# Reading mutations in an antibody Fv designed against NifW

The target is the nitrogenase-stabilizing/protective protein NifW from Gloeothece citriformis.

Target sequence: MMTTAKTFAEFKTLTDTEDYLQFFGIAYDQGFVNVNRLHILKQFSKLIEEVDAAFPTLSETEKLEKYGQAFEEAYELFKTSSPLETKLFKVFQEKPKDVVFLKDLTK

Starting Fv, numbered sequentially along each of VH and VL: VH: QVQLQESGAGLVKPSETLSLTCGVAGGSIRGSYLSWIRQPPGKGLEWIGEIYYTGSTIYNPSLKSRVTISVDTSKSQFSLKLSSVTAADTAVYYCARLVVSLMEGLVEQYWGQGTLVTVSS VL: DIQMTQSPSILSASVGDRVTITCRASQSSNYIYAWYQQKPGKAPTLVIYDILSSVSGVPSRFSGTESGTEFTLTISSLQPDDFATYYCQQHYGDTRTFGQGTKLEIK

Folding the sequences together gives this model.
């Protein structure tokens, strides 16, 4: 039986972009995904590296919440064609006191 | 242990259809991007198109009107049909499989050995 | 239609040299790029795939970088096995495009 509670172990088994979208409960356009699967995965990979760096002490449950937000933002990026470097990702809006995002350090 | 093998006729007459099959052995095709690439003798690589294992396709715009790629998951095979061929379609044809397992940190790509298809009257 | 220009077409070098091969796209975007090595009579093999920092089984002397519309393959110290033809490939939306190729020859 698929649980209503998401686990990190379940997350680690996912492979298809659609699996991530379904796991995180993100509504999606199948035609859009058909064209953009790998681009979405590339962006997600970059974002989770940044999440792990910014929030190194999160529990697995808290980490999954950040990852879900990151995946949704990766999916949405390619709909707007916004420049990556200028976009503020919502997953980073709640910064820990002693952590600075790499973007905030570069001008 | 994953192996890909192209098969089909090596000689095709002008105006006919080039038809190739790629068999995938040694693993599931789930999660696979399945591609056809060609290389005219002495020339560079040209991407023809790809099919995701669930059946969605994308094609090179310059070939799109003549290309059909399909997959048969029960046989672990995918195919290429290129219609209305001319001498310009003479090339070595490769099939390839790409799998990205992000959480495992793996990118796997496998190519067949290639098969020469000659278009000649 | 994405157009790509790979340079140089032929590169002569000696064992131990550091070499770079460059691919330029006709427009800037969120590309996925790859680099392939091909020896005569053989199928290409993947050397760099942009989604991950390294490709399994590929020597660490191979690295890829990106700046704007330009993608560079660097081989930091050539070995005899590295003399081959190299192709870049870009993924953008529903388009996959190979560069024209660079033949890396022994001087």
């Amino acid at each position: 039986m698929m649980t209503t509670a998401k686990t990190f172990a379940e997350f680690k088994t996912l492979t298809d972009t659609e699996d991530y979208l379904q796991f995180f409960g993100i509504a999606y356009d199948q035609g859009f995904v058909n064209v953009n699967r790998l681009h979405i995965l590339k962006q997600f990979s970059k974002l989770i590296e940044e999440v792990d760096a910014a929030f190194p002490t999160l529990s697995e449950t808290e980490k999954l919440e950040k990852y879900g937000q990151a995946f949704e933002e990766a999916y949405e990026l390619f709909k707007t064609s916004s420049p990556l470097e200028t976009k503020l990702f919502k997953v980073f809006q709640e910064k820990p006191k002693d952590v600075v995002f790499l973007k905030d350090l570069t001008k | 242990q994953v192996q890909l093998q192209e098969s089909g006729a090596g000689l095709v007459k002008p105006s006919e259809t080039l038809s190739l099959t790629c068999g995938v052995a040694g693993g599931s095709i789930r999660g696979s991007y399945l591609s056809w690439i060609r290389q005219p003798p002495g020339k560079g690589l040209e991407w023809i198109g790809e099919i995701y294992y669930t059946g969605s396709t994308i094609y090179n715009p310059s070939l799109k009107s003549r290309v059909t790629i399909s997959v048969d998951t029960s046989k672990s095979q995918f195919s290429l049909k290129l219609s209305s061929v001319t001498a310009a379609d003479t090339a070595v044809y490769y099939c390839a499989r790409l799998v990205v397992s992000l959480m495992e940190g793996l990118v796997e790509q496998y190519w067949g050995q290639g098969t020469l298809v000659t278009v000649s009257s | 239609d994405i157009q790509m220009t790979q340079s140089p077409s032929i590169l002569s070098a000696s064992v131990g040299d550091r070499v770079t091969i460059t691919c330029r796209a006709s427009q800037s975007s969120n590309y996925i790029y790859a680099w392939y090595q091909q020896k005569p009579g053989k199928a290409p093999t993947l050397v760099i795939y942009d989604i991950l920092s390294s490709v399994s089984g590929v020597p660490s002397r191979f690295s890829g970088t990106e700046s704007g519309t330009e993608f560079t393959l660097t081989i930091s110290s050539l070995q005899p096995d590295d003399f081959a033809t190299y192709y870049c490939q870009q993924h953008y939306g529903d388009t996959r495009t190979f560069g024209q190729g660079t033949k890396l020859e022994i001087k």

Every structure and outcome here comes from a computed assessment of the interface, not from measurement.

## 1. VH position 101

What happens when VH Ser101, in CDR-H3, is changed to Asn?

Prediction: The mutant ranks slightly better than the starting design and becomes the baseline. Serine has no stable contact, whereas asparagine grazes target Thr15. Its longer polar side chain may just bridge the gap.

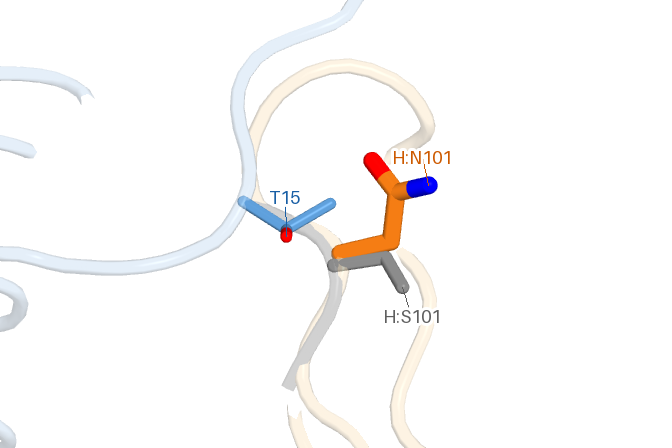
VH Ser101 to Asn beside target Thr15, with the old side chain gray, the new one orange and the target blue. The close-ups each come from a single predicted structure, whose polar contacts are dashed; the description keeps to bonds found in a majority of the models.

## 2. VH position 102

How does VH Leu102 to Ile, in CDR-H3, compare with the baseline?

Prediction: It ranks about the same and is not kept. Leucine rests against target Leu41 and Ser45, while isoleucine meets target Tyr20, Phe44 and Ser45. This largely hydrophobic patch appears to accept either shape.

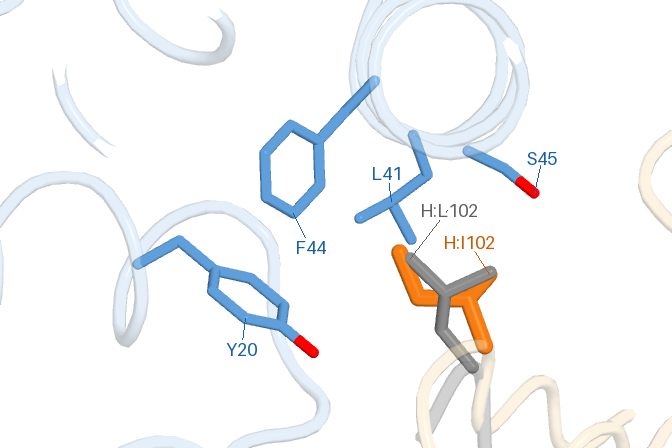
VH Leu102 to Ile among target Tyr20, Leu41, Phe44 and Ser45.

## 3. VH positions 100 and 103, VL positions 31 and 92

What follows from combining VH Val100 to Tyr, VH Met103 to Ile, VL Tyr31 to Trp and VL Tyr92 to Gln?

Prediction: Predicted affinity decreases sharply. In the baseline, VH Met103 lies against target Phe11 and Lys12, the VL Tyr31 backbone hydrogen-bonds to target Lys42, and the other two residues make only glancing contact. The mutant cannot be placed reliably on the target, so no particular contact or mutation can be blamed.

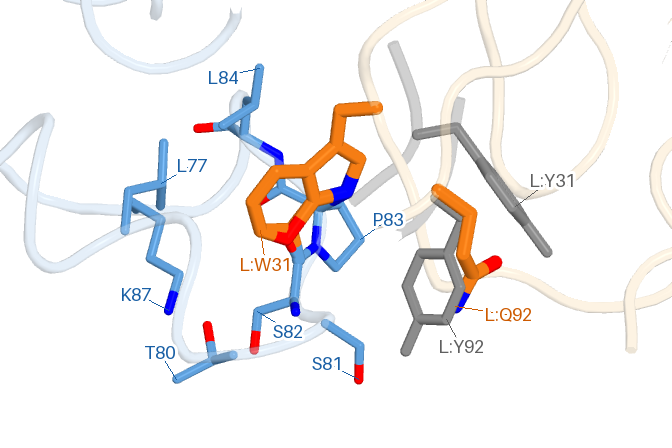
VL Tyr31 to Trp and VL Tyr92 to Gln near target Pro83 and Leu84, with the old binder superimposed on the new pose.

## 4. VH positions 102 and 103

How does CDR-H3 respond to VH Leu102 to Gln with VH Met103 to Val?

Prediction: The pair ranks far worse. Glutamine still reaches target Leu41 and Ser45, but valine gives up methionine's contact with target Phe11 and Lys12. The Fv shifts, and VL Tyr31 loses its backbone hydrogen bond to target Lys42. Reduced hydrophobic bulk in the loop is a plausible cause.

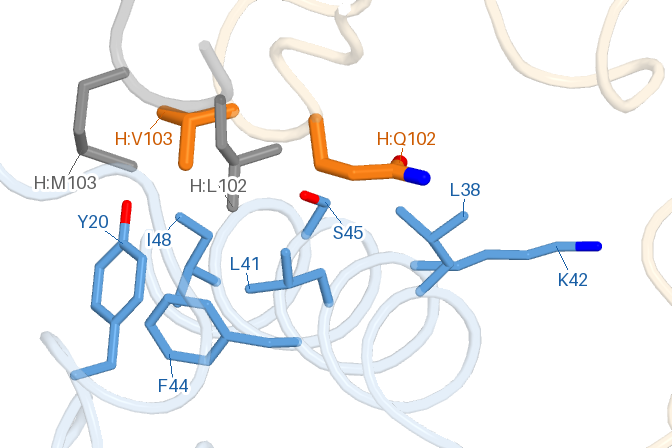
VH Leu102 to Gln and VH Met103 to Val near target Tyr20, Leu41, Lys42 and Ser45.

## 5. VH position 103, VL positions 29, 30 and 51

Where does a mutant with VH Met103 to Thr, VL Ser29 to Asp, VL Asn30 to Asp and VL Ile51 to Phe rank?

Prediction: It ranks worse. The Fv moves, and both CDR-L1 aspartates settle against target Lys87. Threonine hydrogen-bonds to the backbone of target Lys12 but misses target Phe11, while phenylalanine keeps target Lys42 and loses Leu38. The new contacts may not repay the lost hydrophobic packing.

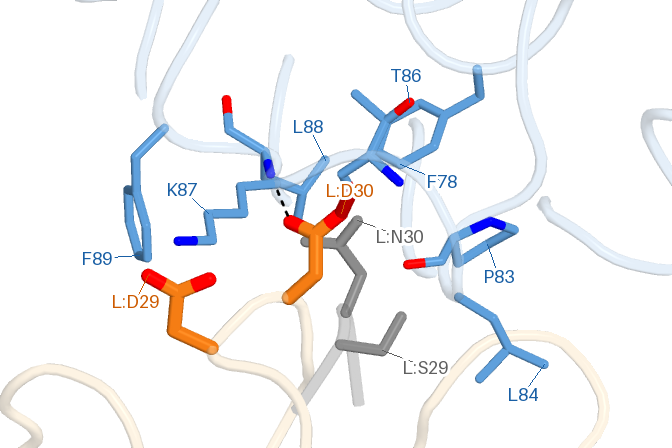
VL Ser29 to Asp and VL Asn30 to Asp near target Lys87, Leu88 and Phe89.

## 6. VH positions 102 and 109

What if VH Leu102 to Ile is paired with VH Gln109 to Glu, also in CDR-H3?

Prediction: Predicted affinity increases, and this mutant becomes the baseline. Isoleucine sits against target Phe44 and Ser45, and VL His91 gains packing with target Leu38 and His39. Since the isoleucine alone is neutral, the gain seems to need the glutamate, by itself or in combination. Neither residue at VH position 109 holds a target contact, so the mechanism is unclear.

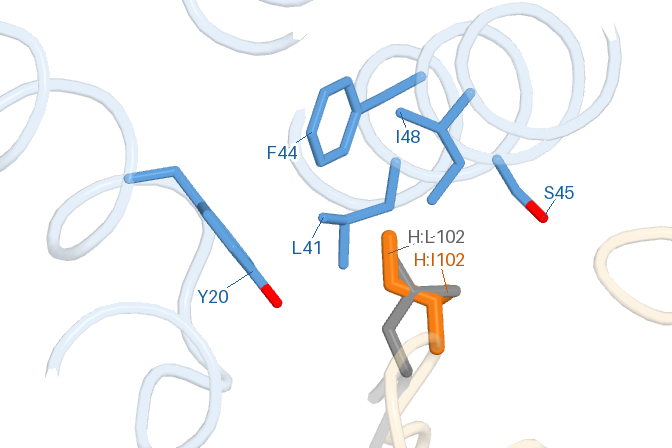
VH Leu102 to Ile with target Tyr20, Leu41, Phe44, Ser45 and Ile48.

## 7. VH position 58

What is the effect of VH Ile58 to Leu in CDR-H2?

Prediction: The mutant ranks worse. Isoleucine only brushes target Asn34, whereas leucine leans on target Val35. Meanwhile VL His91 loses its packing with target Leu38 and His39, which may outweigh the local gain.

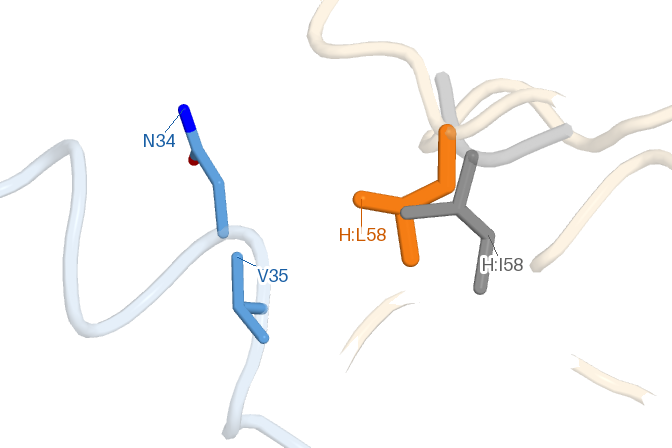
VH Ile58 to Leu beside target Asn34 and Val35.

## 8. VH positions 30, 31 and 58, VL position 29

How do VH Arg30 to Ser, VH Gly31 to Ser, VH Ile58 to Leu and VL Ser29 to Asp fare together?

Prediction: They rank better, and all four enter the baseline. In CDR-H1, glycine only skims target Asp16, but VH Ser31 hydrogen-bonds to it and packs against target Thr15. The other new residues touch the target lightly or not at all. A small hydroxyl group suits a carboxylate partner, making VH Ser31 a plausible contributor, although no mutant isolates it.

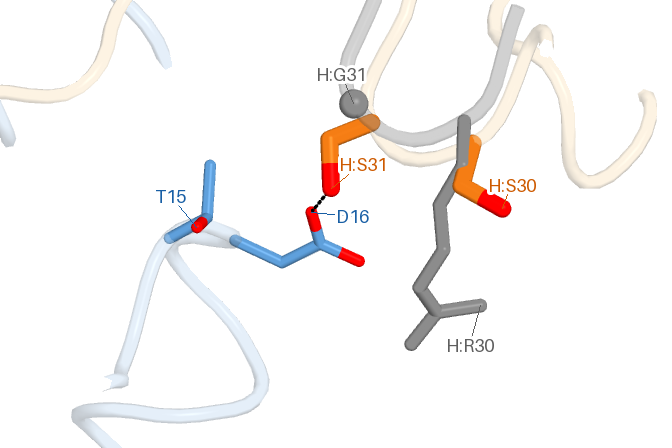
VH Gly31 to Ser and VH Arg30 to Ser near target Thr15 and Asp16.

## 9. VH position 100

What does VH Val100 to Ile, which adds one carbon to CDR-H3, do?

Prediction: Modelled affinity decreases steeply. Valine fits against target Leu38, but isoleucine only grazes that residue and target Thr15. VH Ser31 also loses its hydrogen bond to target Asp16. The site may be too tight for extra bulk, so that even a conservative mutation disturbs its neighbours.

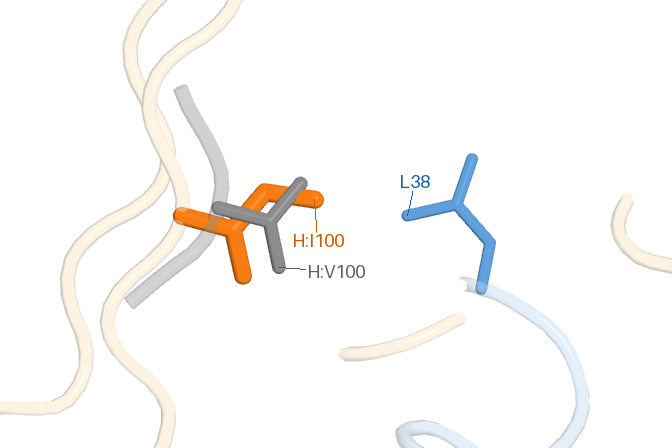
VH Val100 to Ile beside target Leu38.

## 10. VH position 105

Does VH Gly105 to Asn, in CDR-H3, alter the ranking?

Prediction: The ranking is essentially unchanged, and the baseline stays. Neither residue engages the target steadily. Elsewhere, VL Glu66 gains a salt bridge to target Lys42 while VL His91 loses packing with target Leu38 and His39, changes that may offset each other.

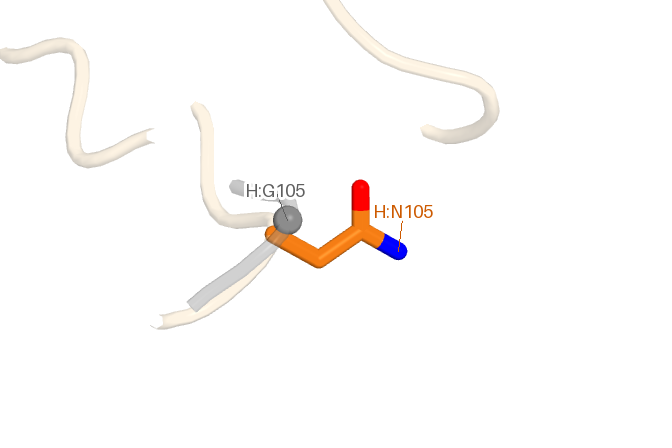
VH Gly105 to Asn, with no target residue close enough to draw.

## 11. VH position 32

What comes of VH Ser32 to Ala in CDR-H1?

Prediction: Predicted affinity holds about level, and the mutation is not carried forward. Neither side chain has a lasting target contact, so the hydroxyl seems dispensable. VL Asp1 gains a salt bridge with target Lys103 but also approaches the like-charged target Glu94.

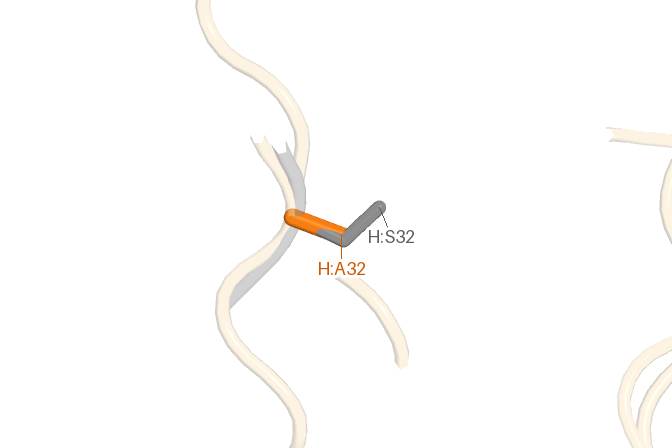
VH Ser32 to Ala, with the old binder superimposed on the new pose and no target residue within drawing range.

## 12. VL position 51

How does VL Ile51 to Leu, in CDR-L2, affect the design?

Prediction: It ranks worse. The side chain keeps target Lys42 but trades target Leu38 for Leu41, and VH Ile102 loses contact with target Ser45. Isoleucine's branching near the backbone may be what suits target Leu38, which the phenylalanine of mutant 5 also misses.

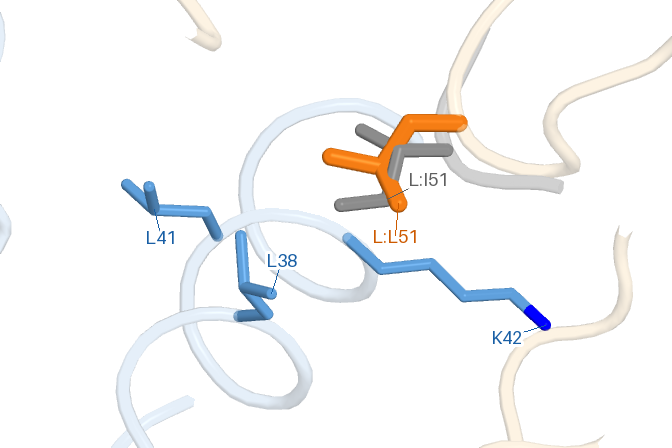
VL Ile51 to Leu with target Leu38, Leu41 and Lys42.

## 13. VH position 33

What is expected of VH Tyr33 to Gln in CDR-H1?

Prediction: A large decrease in predicted affinity follows. The tyrosine lies against target Arg37 and Leu38, whereas glutamine scarcely reaches the leucine. The Fv repositions, and VH Ser31 and VH Tyr52 lose their hydrogen bonds to target Asp16. The broad ring probably braces the interface in a way a flexible amide cannot.

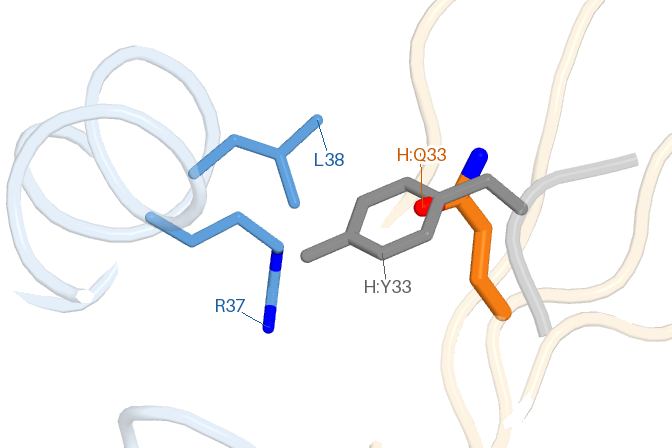
VH Tyr33 to Gln beside target Arg37 and Leu38.

## 14. VL position 91

How does VL His91 to Leu, in CDR-L3, turn out?

Prediction: This mutant ranks far worse. Histidine packs against target Leu38 and His39, and its backbone hydrogen-bonds to the latter. Leucine loses that bond and touches both only faintly. A flat, polar ring may fit here in a way that hydrophobicity alone cannot match.

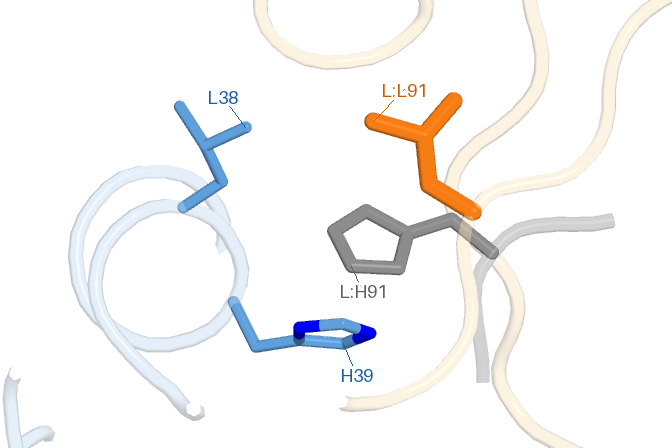
VL His91 to Leu beside target Leu38 and His39.

## 15. VH positions 53 and 104

What results from VH Tyr53 to Lys in CDR-H2 with VH Glu104 to Trp in CDR-H3?

Prediction: Computed affinity decreases. Lysine replaces tyrosine's hydrogen bond to target Asp16 with salt bridges to target Asp16 and Asp19. Tryptophan hydrogen-bonds to the backbone of target Lys12, a residue that glutamate only brushes. However, VH Ser31 and VH Tyr52 lose their bonds to target Asp16, suggesting that matching its charge does not make up for disrupting this network. The two mutations' effects cannot be separated.

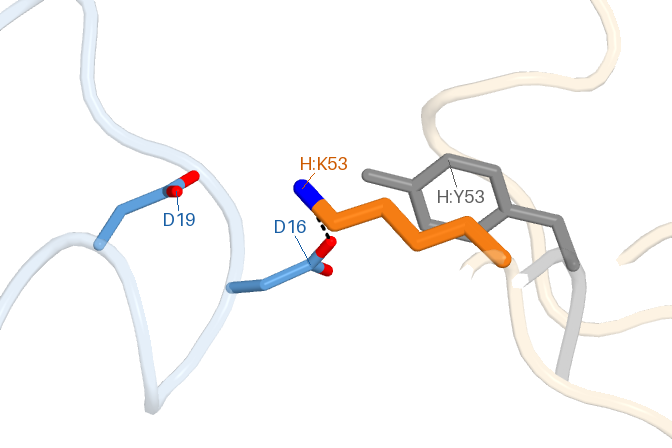
VH Tyr53 to Lys near target Asp16 and Asp19.

## 16. VH position 56

Where does VH Ser56 to Tyr, in CDR-H2, leave the design?

Prediction: It ranks slightly worse. Both residues rest on target Asn34, but only serine hydrogen-bonds to target Arg37. Tyrosine presumably carries its hydroxyl too far out to serve the same partner.

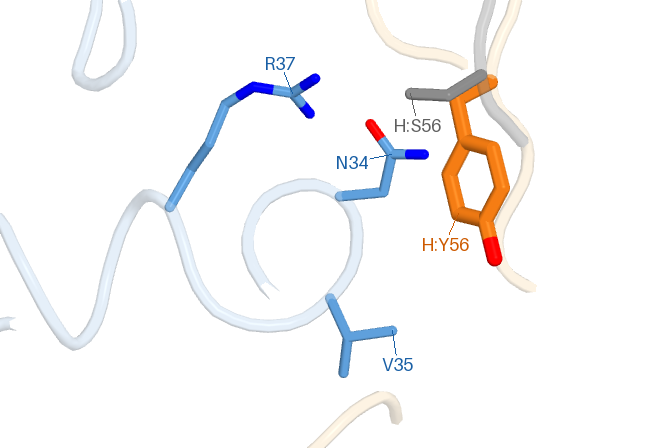
VH Ser56 to Tyr with target Asn34, Val35 and Arg37.

## 17. VL position 91

What happens with VL His91 to Tyr?

Prediction: Predicted affinity decreases. Tyrosine preserves the packing with target Leu38 and His39, but the backbone bond to target His39 gives way to a bond to the backbone of target Val35. VH Ser56 also loses its bond to target Arg37. The penalty is smaller than with leucine, consistent with a site that prefers a ring of histidine's size.

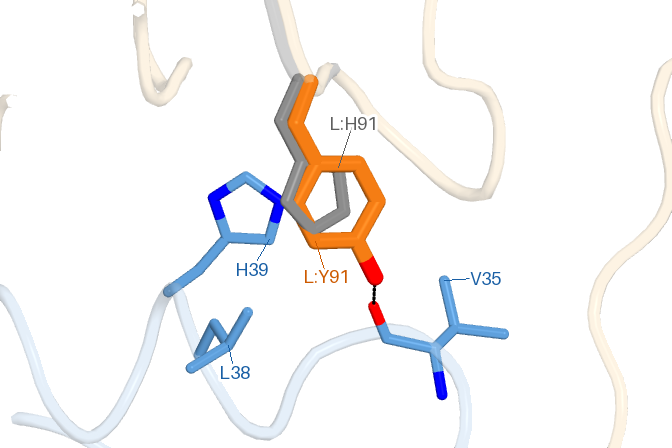
VL His91 to Tyr with target Val35, Leu38 and His39.

## 18. VH position 52, VL position 32

How does VH Tyr52 to Asn, in CDR-H2, combine with VL Ile32 to His, in CDR-L1?

Prediction: The combination ranks far worse. Histidine retains isoleucine's contacts with target Leu38 and His39 and adds target Lys42. Asparagine bonds to target Glu18, abandoning tyrosine's contacts with target Asp16 and Arg37. The Fv shifts, and VH Ser31 and VH Tyr53 also lose their bonds to target Asp16. That disruption may explain the drop, though neither mutation is tested alone.

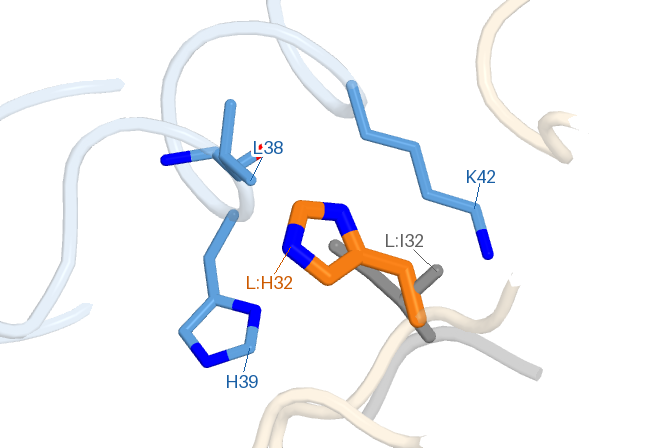
VL Ile32 to His with target Leu38, His39 and Lys42.

## 19. VH positions 31, 58 and 102, VL position 91

What is the joint effect of VH Ser31 to Gly, VH Leu58 to Tyr, VH Ile102 to Leu and VL His91 to Tyr?

Prediction: Expected affinity decreases greatly. In an altered pose, VH Tyr58 gains hydrogen bonds to target Asn34 and Arg37, and VH Leu102 still meets target Phe44 and Ser45. Glycine, however, lets go of target Thr15 and Asp16, and VL Tyr91 keeps target Leu38 but not His39. These losses echo earlier mutants, but their individual shares are unknown.

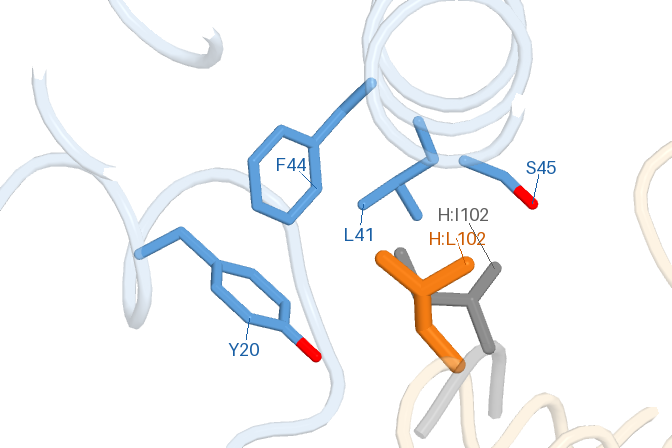
VH Ile102 to Leu among target Tyr20, Leu41, Phe44 and Ser45.

## The best design and what NifW wants from a binder

Mutant 8 is the best overall: VH: QVQLQESGAGLVKPSETLSLTCGVAGGSISSSYLSWIRQPPGKGLEWIGEIYYTGSTLYNPSLKSRVTISVDTSKSQFSLKLSSVTAADTAVYYCARLVVNIMEGLVEEYWGQGTLVTVSS VL: DIQMTQSPSILSASVGDRVTITCRASQSDNYIYAWYQQKPGKAPTLVIYDILSSVSGVPSRFSGTESGTEFTLTISSLQPDDFATYYCQQHYGDTRTFGQGTKLEIK

It carries VH Arg30 to Ser, Gly31 to Ser, Ile58 to Leu, Ser101 to Asn, Leu102 to Ile and Gln109 to Glu, plus VL Ser29 to Asp. It ranks far better than the starting design, and its interface is predicted with moderate confidence.

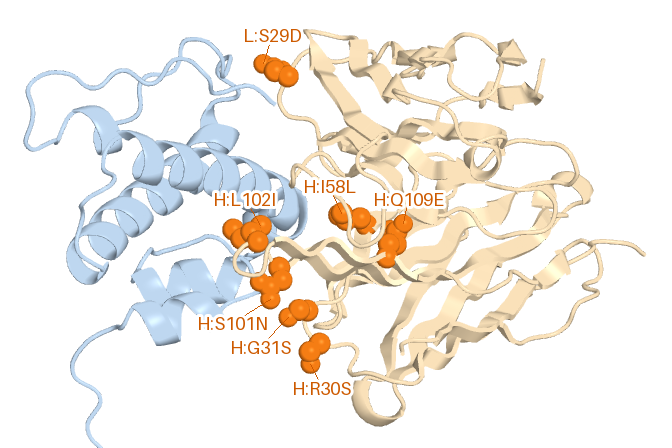
The final complex, with the target pale blue, the Fv pale orange and side chains that differ from the start as orange spheres.

The predictions favor a close fit around the helical target residues Arg37, Leu38, His39 and Lys42. That means an aromatic ring at VH Tyr33, compact branched side chains at VH Val100 and VL Ile51, and a small polar ring at VL His91. VL Ile32 adds packing, while the VL Tyr31 backbone and the acidic VL Asp50, which is never mutated, engage target Lys42.

Around target Asp16, they favor hydroxyl donors at VH Ser31, Tyr52 and Tyr53, with the small VH Ser56 bonding to target Arg37. In CDR-H3, they favor isoleucine or leucine at VH position 102, against target Phe44 and Ser45. The long VH Met103 also appears useful for reaching target Phe11, although it is only ever changed alongside other residues.

The mutations to avoid, by these predictions, are those that reshape side chains facing target Leu38, even conservatively, or that gain a new contact at the expense of the hydrogen bonds to target Asp16.